The target is a DUF4375 domain-containing protein from Bacteroidota: MLMLTKYTSEIFDVLRRGQFICSNSPYEDIQRLYKILDDPSTFEDLYEYFYQINYILEQGNEYFYFSRTEKNVDLDRKLDIAFAWIDILVFFKTFDSSFDVGFRFSPSDVVNQLKNNADLKSKLDSFKKIGTDKKNYSERVKKIIEKLEKDNFIALENEISETYKVLSSFNYLKDIVASINIPEEVENEIPE

The starting design is a minibinder of 63 residues: MSPALREFDRLYAELKEAHAAGDAKRQIQLLSKLYDMARDDKEVFGYLQQRHLKFMVDVIYNV

Modelled complex:
Amino acid sequence: MLMLTKYTSEIFDVLRRGQFICSNSPYEDIQRLYKILDDPSTFEDLYEYFYQINYILEQGNEYFYFSRTEKNVDLDRKLDIAFAWIDILVFFKTFDSSFDVGFRFSPSDVVNQLKNNADLKSKLDSFKKIGTDKKNYSERVKKIIEKLEKDNFIALENEISETYKVLSSFNYLKDIVASINIPEEVENEIPE
Amino acid sequence: MSPALREFDRLYAELKEAHAAGDAKRQIQLLSKLYDMARDDKEVFGYLQQRHLKFMVDVIYNV
């Protein structure tokens, strides 16, 4: 018999919006939900409940999400998404090679480095879509950060210092890039 | 081999050298160039996927 609890509704509200429940979230309410999901018995009960209403609860490395049940017929769209994320990954790795889960940064630190880092400028200038309608670097960086926050790969940890934290869902972003597949017809054409 | 694939292989060899040397800045520079080449040329992307994608993803993931 399924039981509807307050945390079931709270988890659903977060995850149905396409967000993640990350172990390292700076938000106490999200940390509480993570700990509830991290119990295997509770996870299995919630998995069964959400499955009955056509949501697939997934566990990643230190995060939870709803996987999308979509047909994978649009390879070009998947490639566009993956390359956009590669742009963002390379940009932030160029900013600081330690950029990874748990890393902390402020937009002003990124903007200040742009003044003295030609590689960072070059990478920002190479972006095809995100922030390209802005001419000043501060606004372009703000657009990139807004996208990462909207998609729940970073979270604002300190409003006064404007410090963001890289969430454990960053591992999902890397895994999407790793999952790109192309039809193998090219192998059949390789001379021996 | 096309000129694009030859250039890719040259840069990929440099990436392997930078990785072995622990040169994070050089690895990131080379990764950026290699992924941009693959974005712009489907022949390069197919070549990357068949041979080198796992390594390049592992480098981005860990560098």

The site combines a largely hydrophobic helical surface of the target (Leu79, Phe83, Ile86, Val90), charged residues beside it (Asp87, Asp119, Lys123, Lys128), and a stretch from Lys174 to Ile182 that passes from helix into loop. The binder meets it with helices 2, 3 and 4 and a connecting loop. All structures and binding outcomes here are predictions, with no experiment behind them. Each candidate is built on and compared with the baseline, the best design so far.

Q: What happens if we mutate the binder's asparagine 62 to histidine, in helix 4?

A: Predicted binding is reduced. Asn62 has no lasting contact with the target, yet with His62 the binder cannot be placed reliably. The contacts do not explain this, and the starting design remains the baseline.

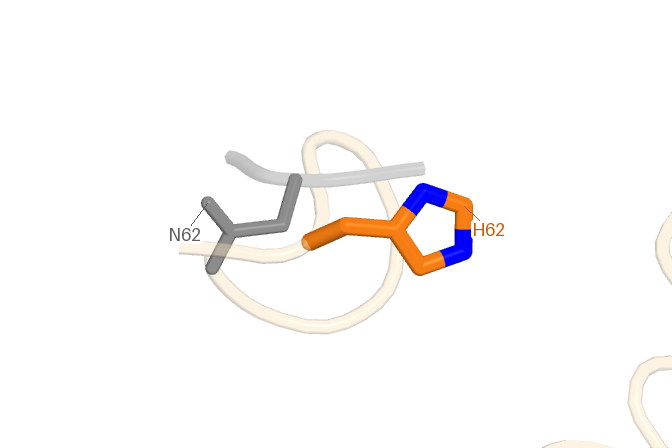
Asparagine 62 to histidine, with the old side chain gray and the new one orange; target residues, blue in these close-ups, are too distant to appear here. Dashes in these pictures mark polar contacts in a single prediction; a bond that most other predictions lack is treated as absent in the text.

Q: How about aspartate 36 to proline, in helix 2?

A: This is predicted to diminish binding. Asp36 forms a salt bridge with target Lys123, although it also lies near the negative target Asp87. Proline removes the charge and tends to disrupt helices, and either could explain why no clear binding arrangement emerges.

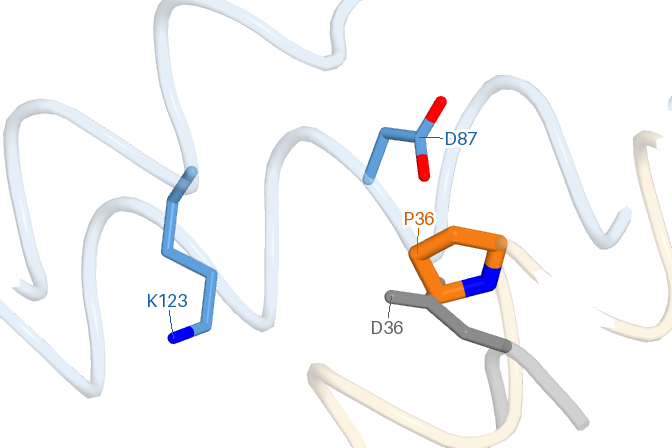
Aspartate 36 to proline, beside target Asp87 and Lys123.

Q: On the same helix, what does serine 32 to phenylalanine do?

A: The candidate is less likely to bind, by the model. Ser32 only grazes target Val90 and Lys123, and with Phe32 the complex becomes uncertain. There may be too little room for a ring.

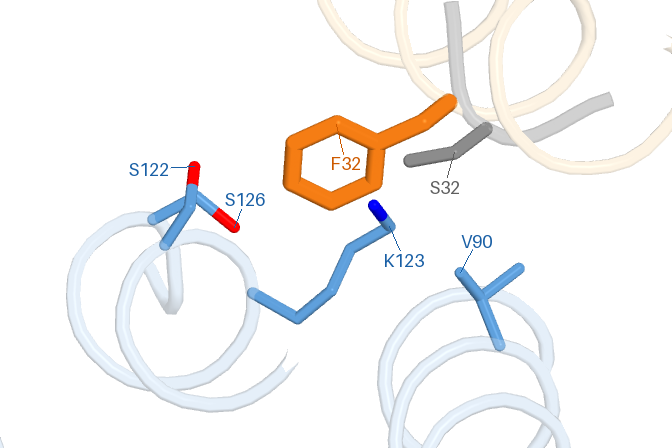
Serine 32 to phenylalanine, with target Val90, Ser122, Lys123 and Ser126.

Q: Suppose we combine isoleucine 28 to threonine with tyrosine 35 to aspartate, both in helix 2?

A: Predicted binding is greatly reduced. In the baseline, Ile28 rests against target Lys93, Thr94 and Ser97, while Tyr35 covers target Ile86. The candidate has no dependable placement. Smaller, more polar side chains probably give up hydrophobic packing, though this pair cannot tell us which mutation matters more.

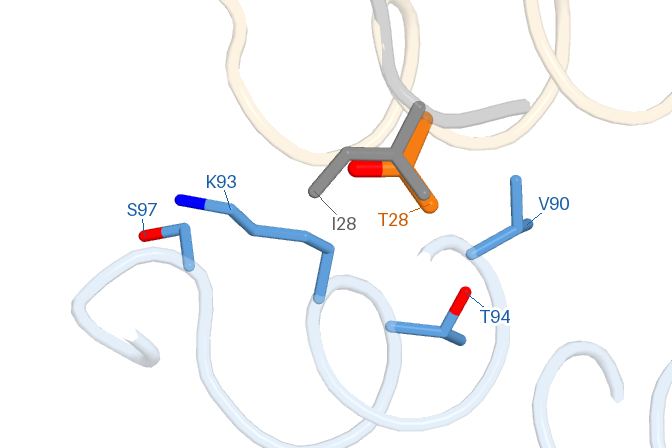
Isoleucine 28 to threonine, overlaid on the baseline pose, with target Val90, Lys93, Thr94 and Ser97.

Q: What would you expect from aspartate 36 to glutamine?

A: Predicted binding is reduced, and the binder's position becomes doubtful. Glutamine suits a helix and avoids repelling target Asp87, but cannot form the salt bridge to target Lys123. Since proline also fares worse, the negative charge itself seems useful.

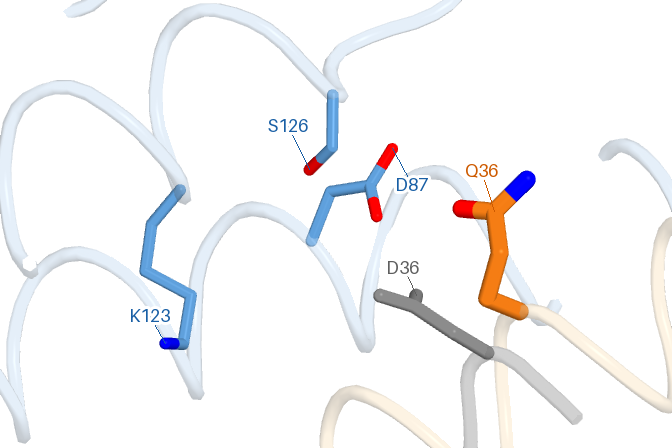
Aspartate 36 to glutamine, near target Asp87, Lys123 and Ser126.

Q: And serine 32 to glutamate?

A: It is predicted to diminish binding. Glutamate might seem a natural partner for target Lys123, which Ser32 brushes, but no convincing complex results. Together with phenylalanine, this suggests that the position has trouble accommodating larger side chains.

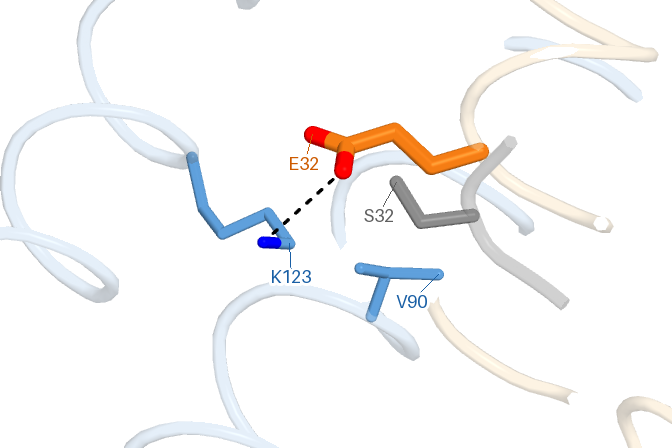
Serine 32 to glutamate, next to target Val90 and Lys123.

Q: In helix 4, what follows from isoleucine 60 to leucine?

A: Predicted binding is greatly improved, and this becomes the baseline. Ile60 leans on target Val90, whereas Leu60 lies against target Ile86 and Leu89. The binder shifts, gaining hydrogen bonds from its Arg39 to the backbone of target Ser126 and from its Tyr61 to target Asp175. Leucine branches farther from the backbone and favors helices, so it plausibly fits this hydrophobic patch better.

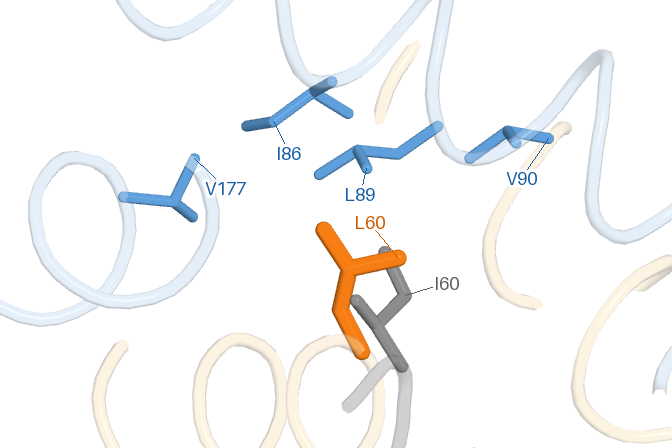
Isoleucine 60 to leucine, among target Ile86, Leu89, Val90 and Val177.

Q: Next door, how does tyrosine 61 to glutamate fare?

A: By the model, it is much less likely to bind. Tyr61 lies along target Lys174, with a backbone hydrogen bond to it and another hydrogen bond to target Asp175. Glu61 keeps only the packing. Losing nonpolar surface while bringing a negative charge near target Asp175 may be the cost.

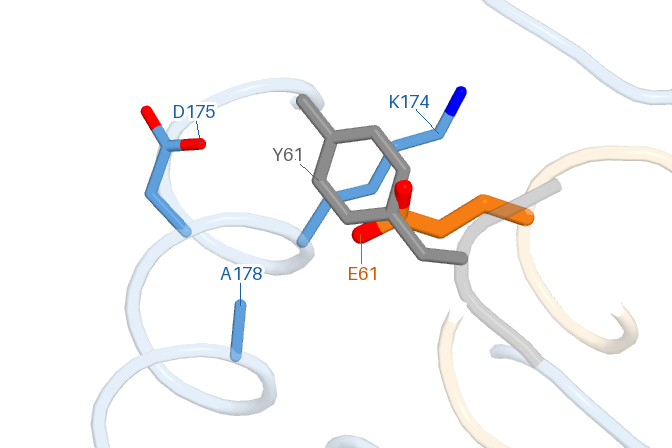
Tyrosine 61 to glutamate, with target Lys174, Asp175 and Ala178.

Q: What about glutamine 49 to threonine, in the loop before helix 4?

A: The mutation is predicted to boost binding and is carried forward. In the baseline, Gln49 just skims target Asn181 and Pro183; Thr49 instead sits against target Glu184. As the binder repositions, its Gln50 gains a hydrogen bond to the backbone of target Ile182, while its Tyr61 loses the one to target Asp175. The benefit may come from a better fit along the target's loop.

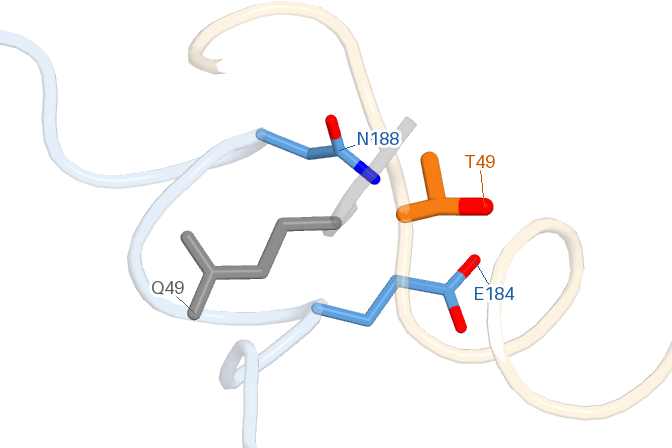
Glutamine 49 to threonine, with the old binder overlaid on the new pose, near target Glu184 and Asn188.

Q: Take isoleucine 28 to asparagine together with glutamine 29 to alanine, in helix 2. What results?

A: Predicted binding is sharply reduced. Ile28 normally contacts target Lys93, Thr94 and Ser97, and Gln29 hydrogen-bonds to target Asp119. With both replaced, the binder has no well-defined seat. This part of the helix probably serves as an anchor, though the two effects cannot be separated.

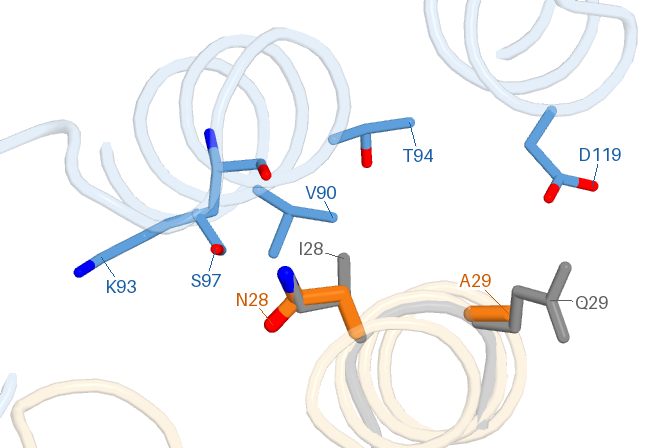
Isoleucine 28 to asparagine and glutamine 29 to alanine, overlaid on the baseline pose, with target Val90, Lys93, Thr94, Ser97 and Asp119.

Q: What if serine 32 to proline accompanies leucine 53 to phenylalanine, in helix 4?

A: The pair is predicted to diminish binding greatly. Pro32 presses on target Val90. Phe53 leaves Leu53's partners, target Ile180 and Ile182, for target Leu79, Phe83, Ile86 and Val177. The binder moves and gains other contacts, but its Gln29 loses packing against target Asp119 and its Arg39 loses the bond to target Ser126. Helix strain from proline, or release of the target's loop, may outweigh the gains.

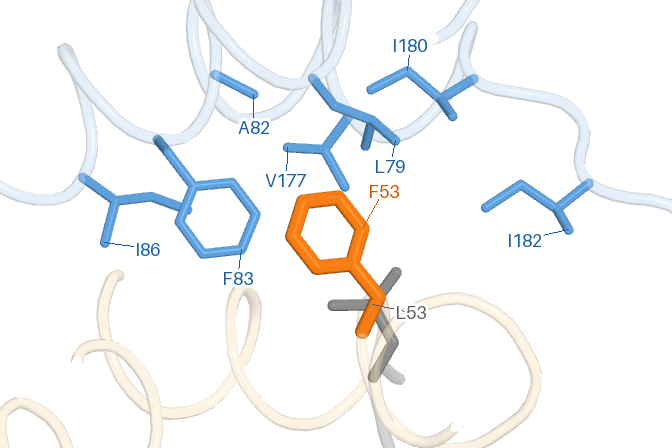
Leucine 53 to phenylalanine, with target Leu79, Phe83, Ile86, Val177, Ile180 and Ile182.

Q: How does tyrosine 35 to aspartate do alongside arginine 51 to asparagine, in helix 4?

A: Predicted binding is essentially unchanged, so the baseline stays. Asp35 still touches target Ile86 and adds a salt bridge to target Lys123, but approaches the like-charged target Asp87. Asn51 loses Arg51's faint contact with target Glu184, and in the shifted complex binder Asp40 loses its salt bridge to target Lys128. Gains and losses may cancel. This hints that Thr28 was the larger problem in the earlier pairing with Asp35, although the baseline has since changed.

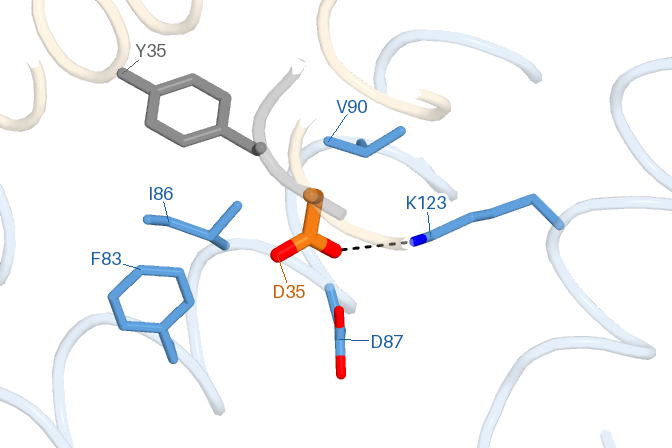
Tyrosine 35 to aspartate, with target Phe83, Ile86, Asp87, Val90 and Lys123.

Q: Now pair aspartate 36 to proline with leucine 53 to phenylalanine. Which way does it go?

A: The candidate is less likely to bind, by the model. Pro36 keeps only a glancing contact with target Lys123 in place of the salt bridge. Phe53 again trades the target's loop for its helices, and the repositioned binder loses hydrogen bonds to the backbones of target Ser126 and Ile182. New hydrophobic contacts apparently do not compensate, but the share due to Phe53 is unknown.

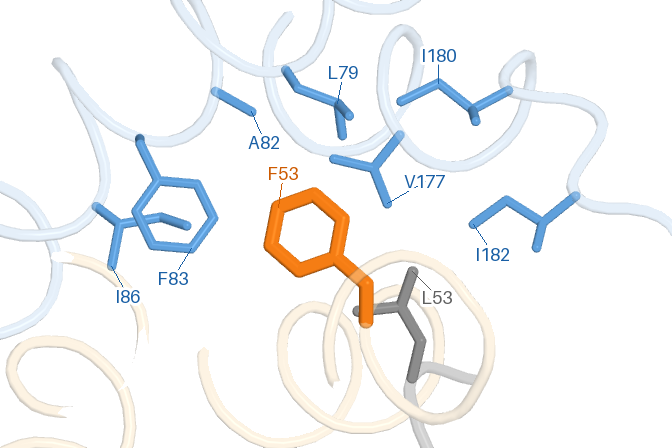
Leucine 53 to phenylalanine, among target Leu79, Ala82, Phe83, Ile86, Val177, Ile180 and Ile182.

Q: Back in the binder's loop, what does leucine 48 to histidine do?

A: Predicted binding is strongly reduced. Leu48 nestles against target Ile182, and with His48 no trustworthy arrangement is found. A polar ring is probably a poor substitute for leucine against this aliphatic side chain.

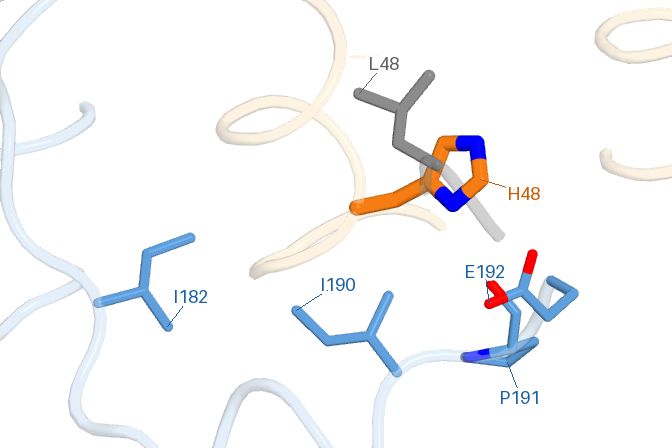
Leucine 48 to histidine, near target Ile182, Ile190, Pro191 and Glu192.

Q: What is your guess for tyrosine 61 to leucine?

A: Predicted binding is improved, and Leu61 joins the baseline. It gives up tyrosine's hydrogen bond to the backbone of target Lys174 but still lies against that residue. Binder Asp36 gains a hydrogen bond to target Ser126, while binder Val57 and Leu60 pick up target Val177 and Ile86, respectively. Set beside glutamate, this suggests that nonpolar contact matters more here than hydrogen bonding.

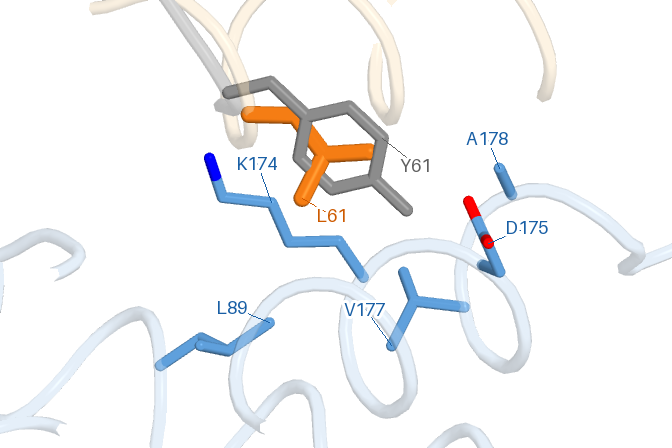
Tyrosine 61 to leucine, with target Leu89, Lys174, Asp175, Val177 and Ala178.

Q: And leucine 60 to glutamine?

A: The model makes this candidate far less likely to bind. Leu60 fits among target Ile86, Leu89 and Val90, whereas Gln60 leaves the complex unresolved. Burying an amide among hydrocarbons, without hydrogen-bond partners, is probably costly.

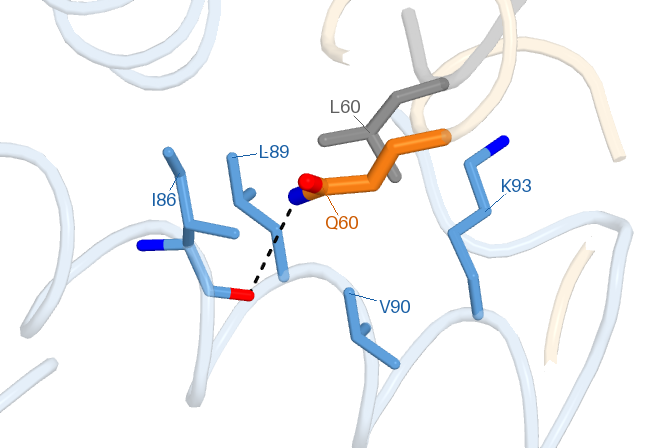
Leucine 60 to glutamine, beside target Ile86, Leu89, Val90 and Lys93.

Q: What comes of tyrosine 35 to phenylalanine plus lysine 54 to asparagine, in helix 4?

A: Together they are predicted to boost binding, and both are kept. Phe35 retains target Ile86 but drops Tyr35's contact with target Phe83, and neither Lys54 nor Asn54 steadily touches the target. Binder Gln50 loses a hydrogen bond to target Asn181, and binder Leu60 loses target Ile86. These contacts do not account for the improvement, and neither mutation can be credited alone.

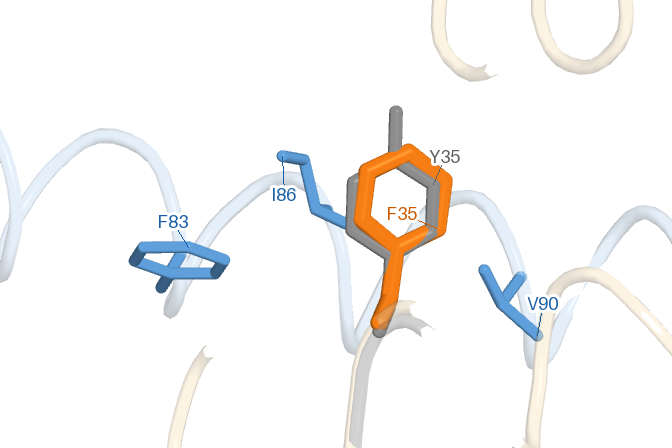
Tyrosine 35 to phenylalanine, with target Phe83, Ile86 and Val90.

Q: How about isoleucine 28 to valine with aspartate 41 to serine, in the loop after helix 2?

A: Predicted binding is about the same, and the baseline is retained. Val28 keeps target Lys93 and Thr94 but no longer reaches target Ser97. Binder position 41 has no persistent target contact either way. A smaller hydrophobic residue seems tolerable at position 28.

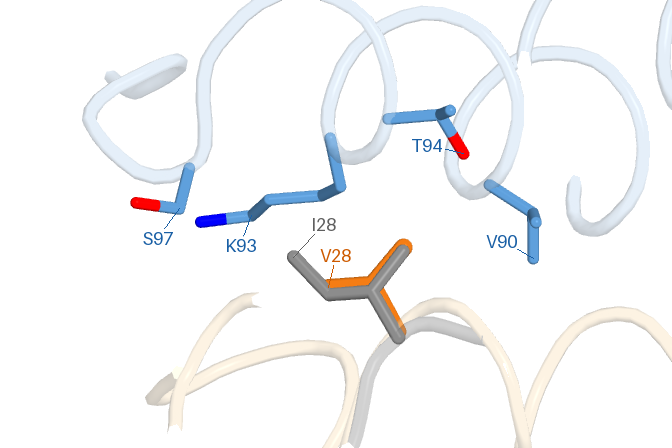
Isoleucine 28 to valine, near target Val90, Lys93, Thr94 and Ser97.

The best design overall carries Phe35, Thr49, Asn54, Leu60 and Leu61, and its predicted binding is greatly improved over the start, with a confidently modelled interface: MSPALREFDRLYAELKEAHAAGDAKRQIQLLSKLFDMARDDKEVFGYLTQRHLNFMVDVLLNV

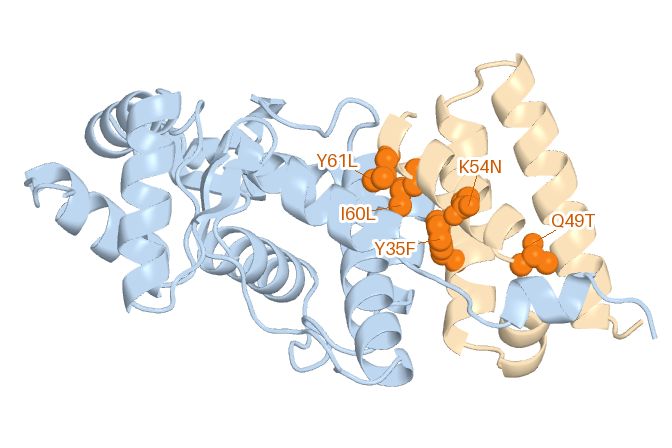
The final complex, with the target pale blue, the binder pale orange and side chains that differ from the start as orange spheres.

So what does this target want from a binder? In helix 4, the predictions favor leucine at position 60, against target Leu89 and Val90, and at position 61, along target Lys174. They favor holding the target's loop around Ile182 with hydrophobic Leu48 and Leu53 and with hydrogen bonds from Gln50 to its backbone, alongside threonine at 49. Binder Phe45 and Val57 add nonpolar contacts, though neither is varied here.

In helix 2, the predictions favor an aliphatic side chain at 28, a small serine at 32 and aspartate at 36, facing target Lys123. Phe35 covers target Ile86, although that position appears more tolerant. Binder Gln29, Arg39 and Asp40 supply polar partners for target Asp119, Asp87 and Lys128, respectively.

The predictions argue against bulk at 32, losing the charge at 36, histidine at 48 or 62, glutamine at 60 and glutamate at 61. Proline in helix 2 also looks unfavorable, as do polar residues at 28 and phenylalanine at 53, though the evidence at those two positions comes only from paired mutations.